Designing a minibinder against an HPt domain

An oily patch bordered by charges poses two problems at once: a binder has to cover the hydrocarbon closely, yet leave the polar groups around it with partners. This site, on an HPt domain-containing protein from Leptolyngbyaceae, was such a surface, with mostly helical leucines, phenylalanines and alanines beside aspartates and glutamates.

The target sequence was: MLKSHVPTSSDFDWRQLNQLAGEDPDFATELLTIFLADADASLSRIEDAIAAQNSQSIADIAHSLRGASANVGAKALAAVACQLEQAASQDRLSGALKLLQQLHLHCQNVHRQLKLRLSNRL

The starting design, a helical minibinder of 70 residues, was: MSKSLKEQLKEALEIIKKTPDPEYAAAVVIALLFELGAMDPPSPDAEEIEEIAAEIMEVVIKQRKEAKKK

Predicted starting complex, target first:
Amino acid sequence: MLKSHVPTSSDFDWRQLNQLAGEDPDFATELLTIFLADADASLSRIEDAIAAQNSQSIADIAHSLRGASANVGAKALAAVACQLEQAASQDRLSGALKLLQQLHLHCQNVHRQLKLRLSNRL
Amino acid sequence: MSKSLKEQLKEALEIIKKTPDPEYAAAVVIALLFELGAMDPPSPDAEEIEEIAAEIMEVVIKQRKEAKKK
């Protein structure tokens, strides 16, 4: 069954990434690759901040991740990062690990989309 | 006194213009996106920083178009 809801608005906005890259598909791929590496590092920093119960660090890292995710078109990542930022700003960390798990799943999905894109070019 | 984001971006723009390097340029663009996200709400320098960021994007895209003509 073809996914009629291929992520144009709900999961990942490829049009937004392509516009950022000036309609250069190789540049879009390079930008997404670097973004994912930096996003993965942010998730590791969030995990450490959760373990330290450092609500301010969680909020700050999530805020930056939300902004970068939104700009590259990673809408689902941005939405979960926003939830984590809000929870941490209110010093409500009881669900933070579950939100971090959701961030990991969305990052894995974006990694998979990148791998598919690279496979079509080889 | 440490360098401001504005000064760092001006320096990055000059490096990109003088010594085109696709990996460096892409890394600068992504670092920009994380830093611009951290500036919500905007600082007093936000408008100037966004103008420099737009120029970086224009230069990088132009350089990539020129490289594809090889």

All structures and all changes in binding described here were computed, and none was checked by experiment. Each variant was made from the parent, meaning the best design so far, and compared with it.

At the outset, the binder's second helix laid Val29, Ile30, Leu33 and Phe34 across a surface that included target Leu31, Phe35 and Ala68. Its third helix ran past target Leu20 and Phe27 toward a cluster of acids.

The first variant, Arg64Lys, ranked worse. The binder's arginine, on the third helix, had formed salt bridges with target Asp24 and Glu30 while resting on Phe27. Lysine still touched target Asp24 and Phe27 but bridged neither acid, suggesting that a positive charge alone could not replace the long, forked guanidinium side chain.

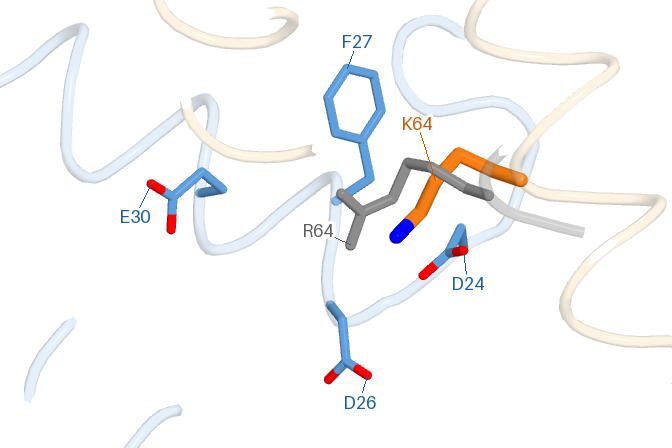
Arg64Lys beside target Asp24, Asp26, Phe27 and Glu30, with the old side chain gray, the new one orange and target residues blue. Throughout, dashed lines are the polar contacts of just the one model drawn; the discussion ignores those that don't recur across predictions.

With Val60Phe, the modelled interface deteriorated sharply. The valine had sat against target Phe27, and the variant could not be placed reliably on the target. The ring may have been too bulky for that space.

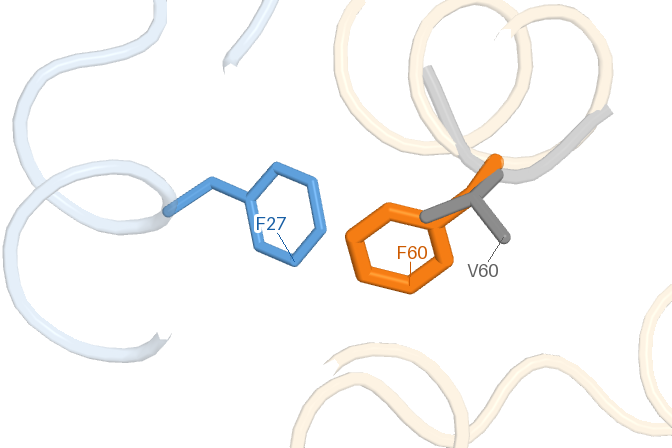
Val60Phe with target Phe27.

Asp40Glu + Arg64Met was a poorer predicted binder. In a binder loop, Asp40 had touched target His63 and paired with target Arg66, whereas glutamate found no lasting partner. Methionine kept contact with target Phe27 and Asp24 but had no charge for salt bridges. Either loss could have mattered.

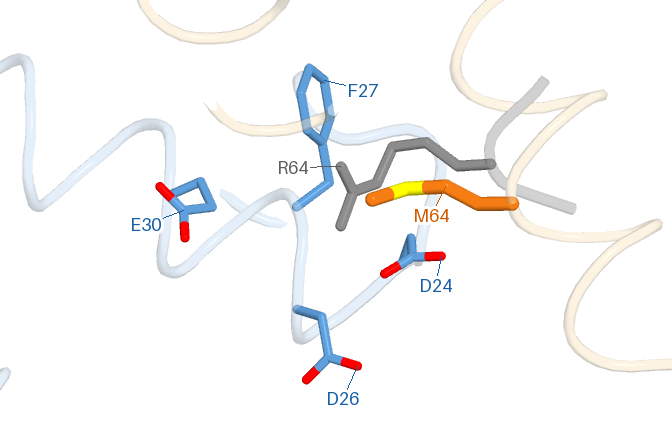
Arg64Met near target Asp24, Asp26, Phe27 and Glu30.

Pro22Leu + Ala27Arg, both in the second helix, ranked better and became the parent. Leucine only grazed target Glu30, as proline had. Arginine reached far enough to lie against target Ile34, which alanine had merely brushed, and binder Ala26 settled against target Glu30. The added coverage may have helped, though the replacements were not tested separately.

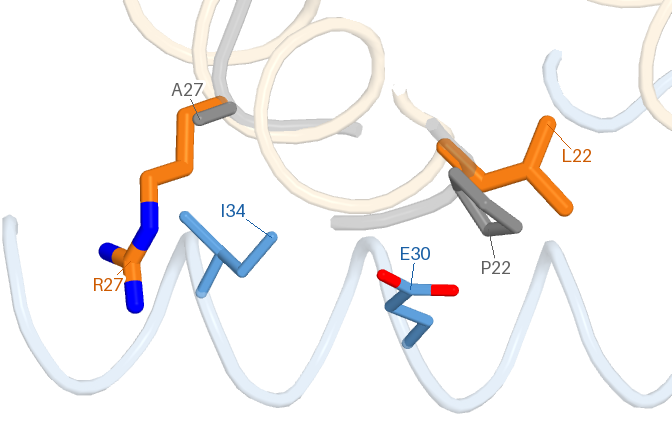
Ala27Arg and Pro22Leu with target Glu30 and Ile34.

Ala26Met + Leu33Val + Asp40Lys + Ile61Met was far inferior by the score. Both methionines reached target Phe27, and the shorter Val33 still touched target Ala68, but Lys40 held nothing. Binder Phe34 and Gly37 lost their backbone hydrogen bonds to target Ser64 and His63, and binder Arg27 left target Ile34. Extra bulk at one end may have unseated the helix.

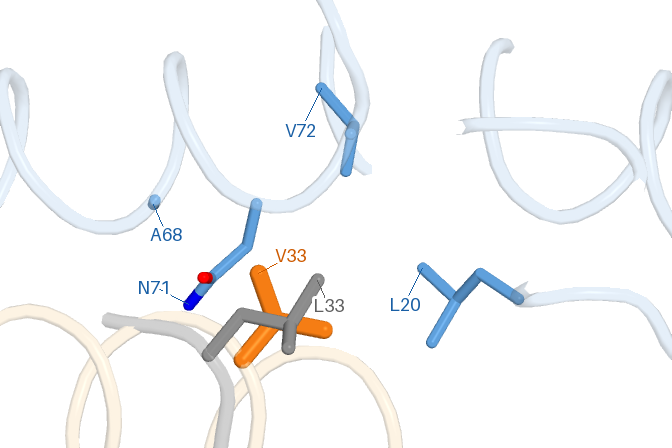
Leu33Val among target Leu20, Ala68, Asn71 and Val72.

The modelled interface improved with Lys6Leu + Ile30Val + Phe34Trp + Ser43Asn, which was carried forward. Binder positions 6 and 43 stayed clear of the target, and Val30 kept isoleucine's contacts with target Leu31, Ile34 and Phe35. Tryptophan occupied phenylalanine's place among target Phe35, Ser64, Leu65 and Ala68, extended to Ala39, and traded a backbone hydrogen bond with Ser64 for a hydrogen bond to Asp38. An indole, with its broad face and NH donor, suits a greasy pocket edged by an acid, although this variant did not isolate its contribution.

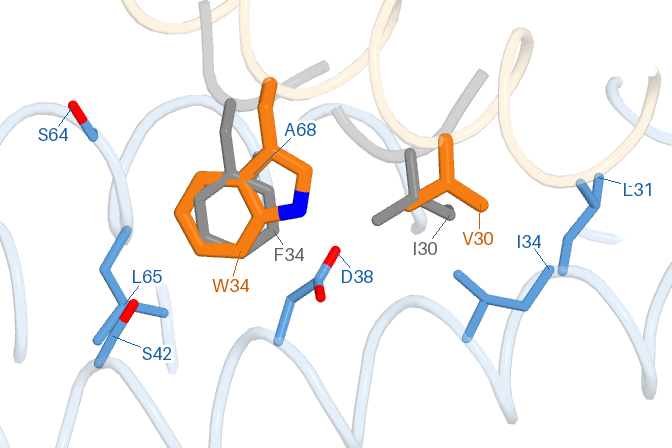
Phe34Trp and Ile30Val with target Leu31, Ile34, Asp38, Ser64, Leu65 and Ala68.

Asp40Arg was expected to be a stronger binder and took over as the parent. The aspartate had by then been hydrogen-bonded to target His63. Arginine lay against that histidine and formed a salt bridge with target Asp60. This lone replacement accounted for the gain, probably by bringing a complementary charge within reach of the acid.

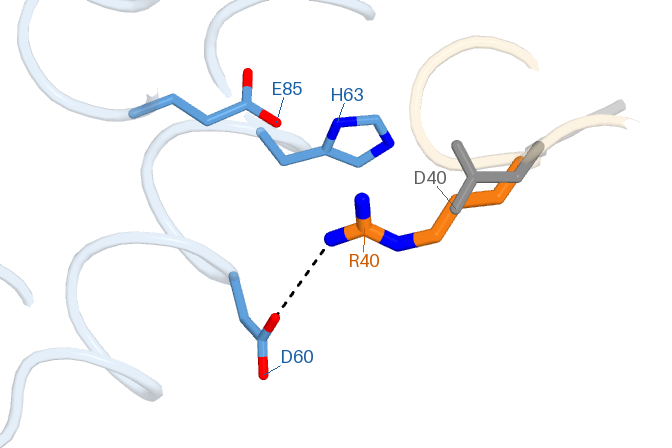
Asp40Arg near target Asp60, His63 and Glu85.

Arg64Lys, made on this parent, ranked much worse. Lysine paired with target Asp26, giving up arginine's salt bridges to Asp24 and Glu30 and its contact with Phe27. Binder Lys68 also lost its bridge to target Asp24, and binder Glu23 came close to the like-charged target Glu30. Arginine appeared to hold this whole corner in register.

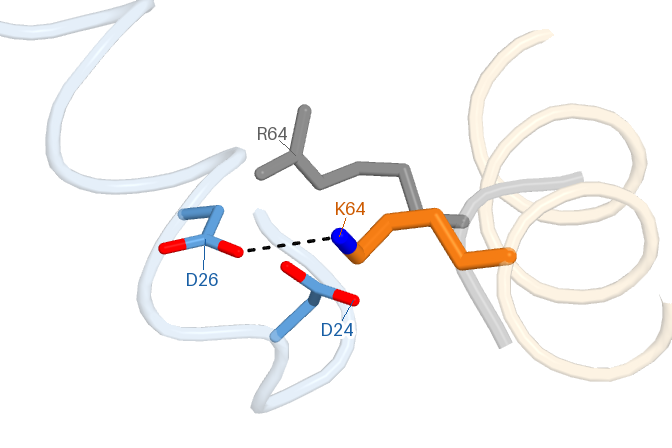
Arg64Lys with target Asp24 and Asp26, the old binder overlaid on the new pose.

Glu48Lys + Met57Ile left the ranking essentially unchanged, and the parent was kept. Binder position 48 did not engage the target with either charge. Isoleucine scarcely reached target Leu20, which methionine had covered, while binder Ile61 picked up target Phe27, perhaps in compensation.

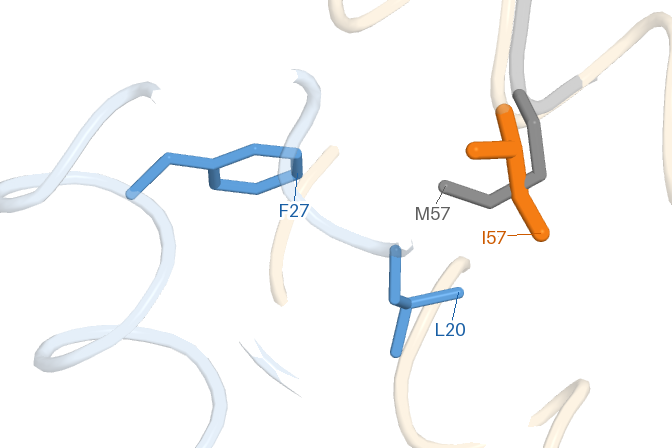
Met57Ile beside target Leu20 and Phe27.

Val28Ile + Leu33Ile + Trp34Phe + Arg40Asp was a much poorer predicted binder. Position 28 remained out of contact, and Ile33 touched target Ala68 in place of Leu20. Restoring phenylalanine removed the hydrogen bond to target Asp38 and the contact with Ala39, while restoring aspartate removed the bridge to target Asp60. That last reversal undid an earlier gain, but need not explain the whole decline.

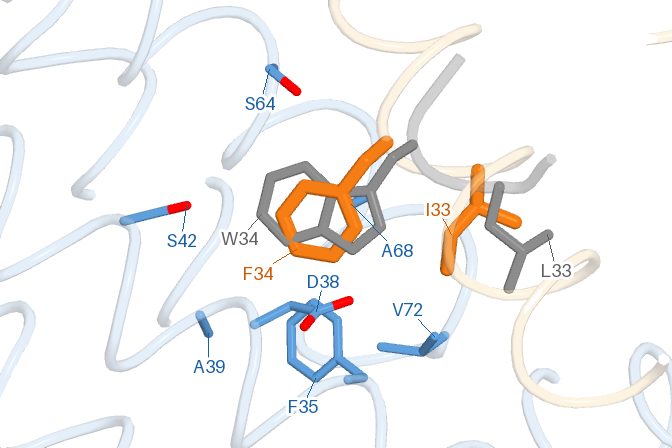
Trp34Phe and Leu33Ile with target Phe35, Asp38, Ala39, Ser64, Ala68 and Val72.

Leu33Met + Arg40Tyr + Val60Ala + Ile61Val was inferior by the score. Methionine kept leucine's contacts and added target Val72, and Ala60 still met target Phe27. However, tyrosine rested on target His63 without a bridge to Asp60, Val61 no longer reached target Ala21, and binder Arg64 let go of target Asp24. The lost charge pairs plausibly outweighed the new packing.

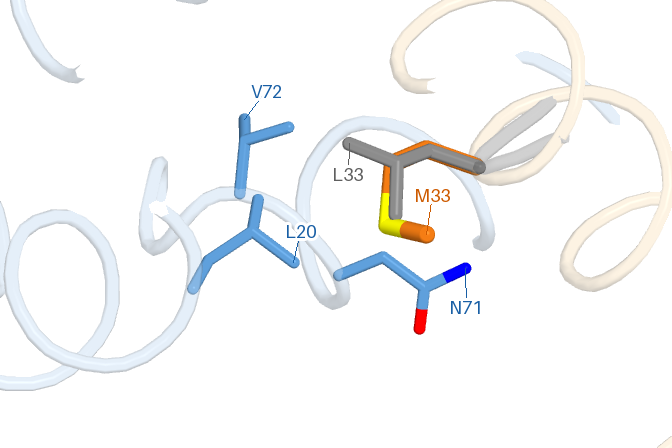
Leu33Met with target Leu20, Asn71 and Val72.

Glu23Tyr + Ala26Arg + Trp34Tyr + Arg64Asn was expected to be a far weaker binder. Tyr23 made no stable contact, and Arg26 added contact with target Phe27. Tyr34 stayed in the pocket but hydrogen-bonded to the backbone of target Ala39 instead of to Asp38. The short, neutral Asn64 touched target Phe27 and bridged neither acid. New salt bridges elsewhere, including one from binder Arg27 to target Asp38, did not rescue the variant.

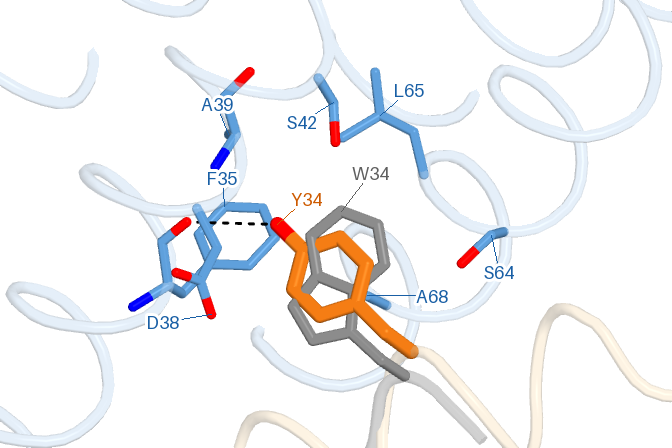
Trp34Tyr among target Phe35, Asp38, Ala39, Ser64, Leu65 and Ala68.

Glu23Lys ranked about level with the parent and was not adopted. Both side chains only skimmed target Glu30, so the charge reversal was probably too peripheral to matter.

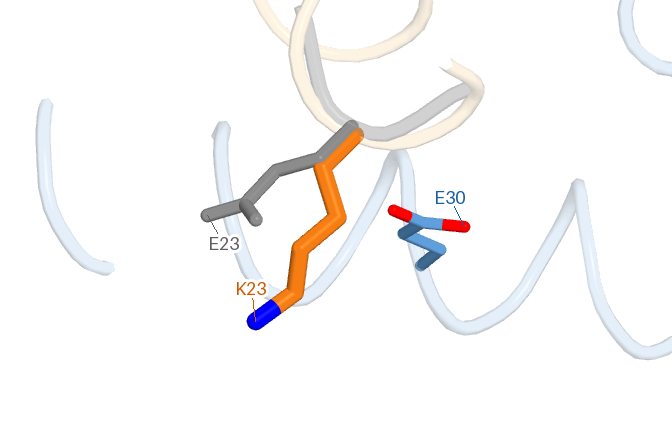
Glu23Lys near target Glu30.

The modelled interface deteriorated greatly with Ala26Arg + Val30Pro. Arginine gained a salt bridge with target Glu30, but proline lacked valine's contact with target Phe35, and binder Trp34 lost its hydrogen bond to target Asp38. Proline cannot donate a backbone hydrogen bond and may have distorted the helix, though the arginine could share the blame.

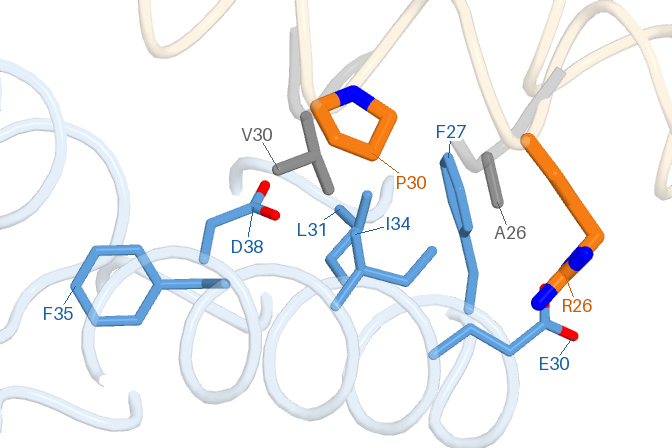
Val30Pro and Ala26Arg with target Phe27, Glu30, Leu31, Ile34, Phe35 and Asp38.

Val30Thr + Leu33Phe + Ala38Ile + Arg40Lys ranked far worse. Phe33 added contacts with target Ala68 and Val72, but the more polar Thr30 lost target Leu31. Ile38 lacked alanine's backbone hydrogen bond to target His63, and Lys40 engaged neither His63 nor Asp60. Binder Trp34 and Arg64 also lost their links to target Asp38 and Glu30, respectively, so the disruption extended well beyond the replaced residues.

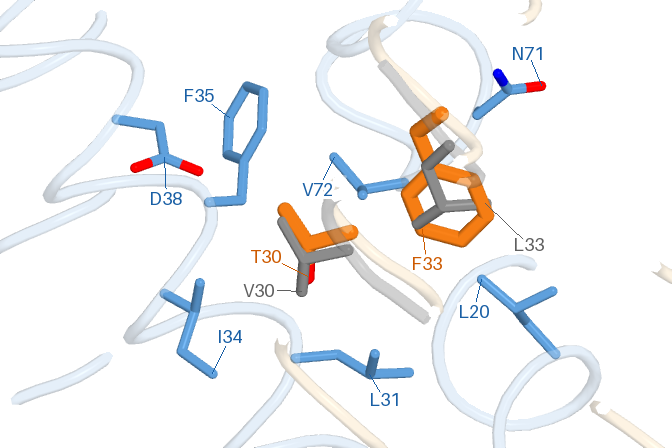
Leu33Phe and Val30Thr with target Leu20, Leu31, Ile34, Phe35, Asn71 and Val72.

Ala26Ile + Arg27Tyr + Val29Leu + Arg40Leu was a far poorer predicted binder, with no trustworthy bound arrangement. In the parent, Ala26 and Val29 had fitted against target Glu30 and Leu31, Arg27 had brushed target Ile34, and Arg40 had paired with target Asp60. Crowding and the lost charge were both possible causes, but there were no reliable contacts to decide between them.

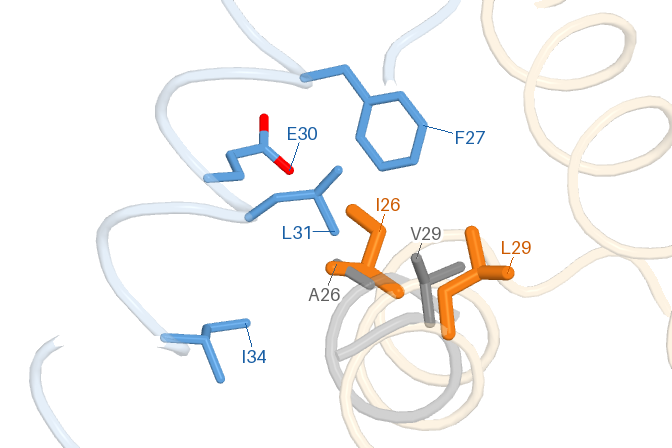
Ala26Ile and Val29Leu with target Phe27, Glu30, Leu31 and Ile34.

The best design overall was the one completed by Asp40Arg, carrying Lys6Leu + Pro22Leu + Ala27Arg + Ile30Val + Phe34Trp + Asp40Arg + Ser43Asn. It ranked far better than the start, and its interface was predicted with confidence.

Its sequence was: MSKSLLEQLKEALEIIKKTPDLEYAARVVVALLWELGAMRPPNPDAEEIEEIAAEIMEVVIKQRKEAKKK

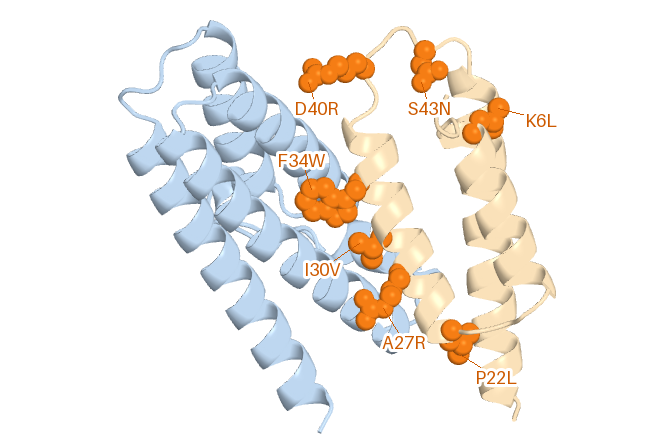
The whole final complex, with the target pale blue, the binder pale orange and side chains that differ from the start as orange spheres.

The predictions favored a closely fitted hydrophobic center. On the binder, that meant valines at 29 and 30 against target Leu31, leucine at 33 by target Leu20 and Asn71, and tryptophan at 34 to cover target Phe35 and Leu65 while bonding to Asp38. Alanines at binder positions 26 and 38 sat close to the target, and binder Val60 and Ile61 covered target Phe27 and Ala21. Most of these preferences came from combined replacements and remained tentative.

The clearest evidence concerned the acidic edges, where the predictions favored arginine at binder position 40 for target Asp60 and at 64 for target Asp24 and Glu30, with binder Lys68 alongside. They argued against lysine at 64 and phenylalanine at 60 and, less directly, against proline or threonine at 30 and larger residues at 26. Extra contacts did not pay off in variants that disturbed the arginine salt bridges or the tryptophan's hydrogen bond.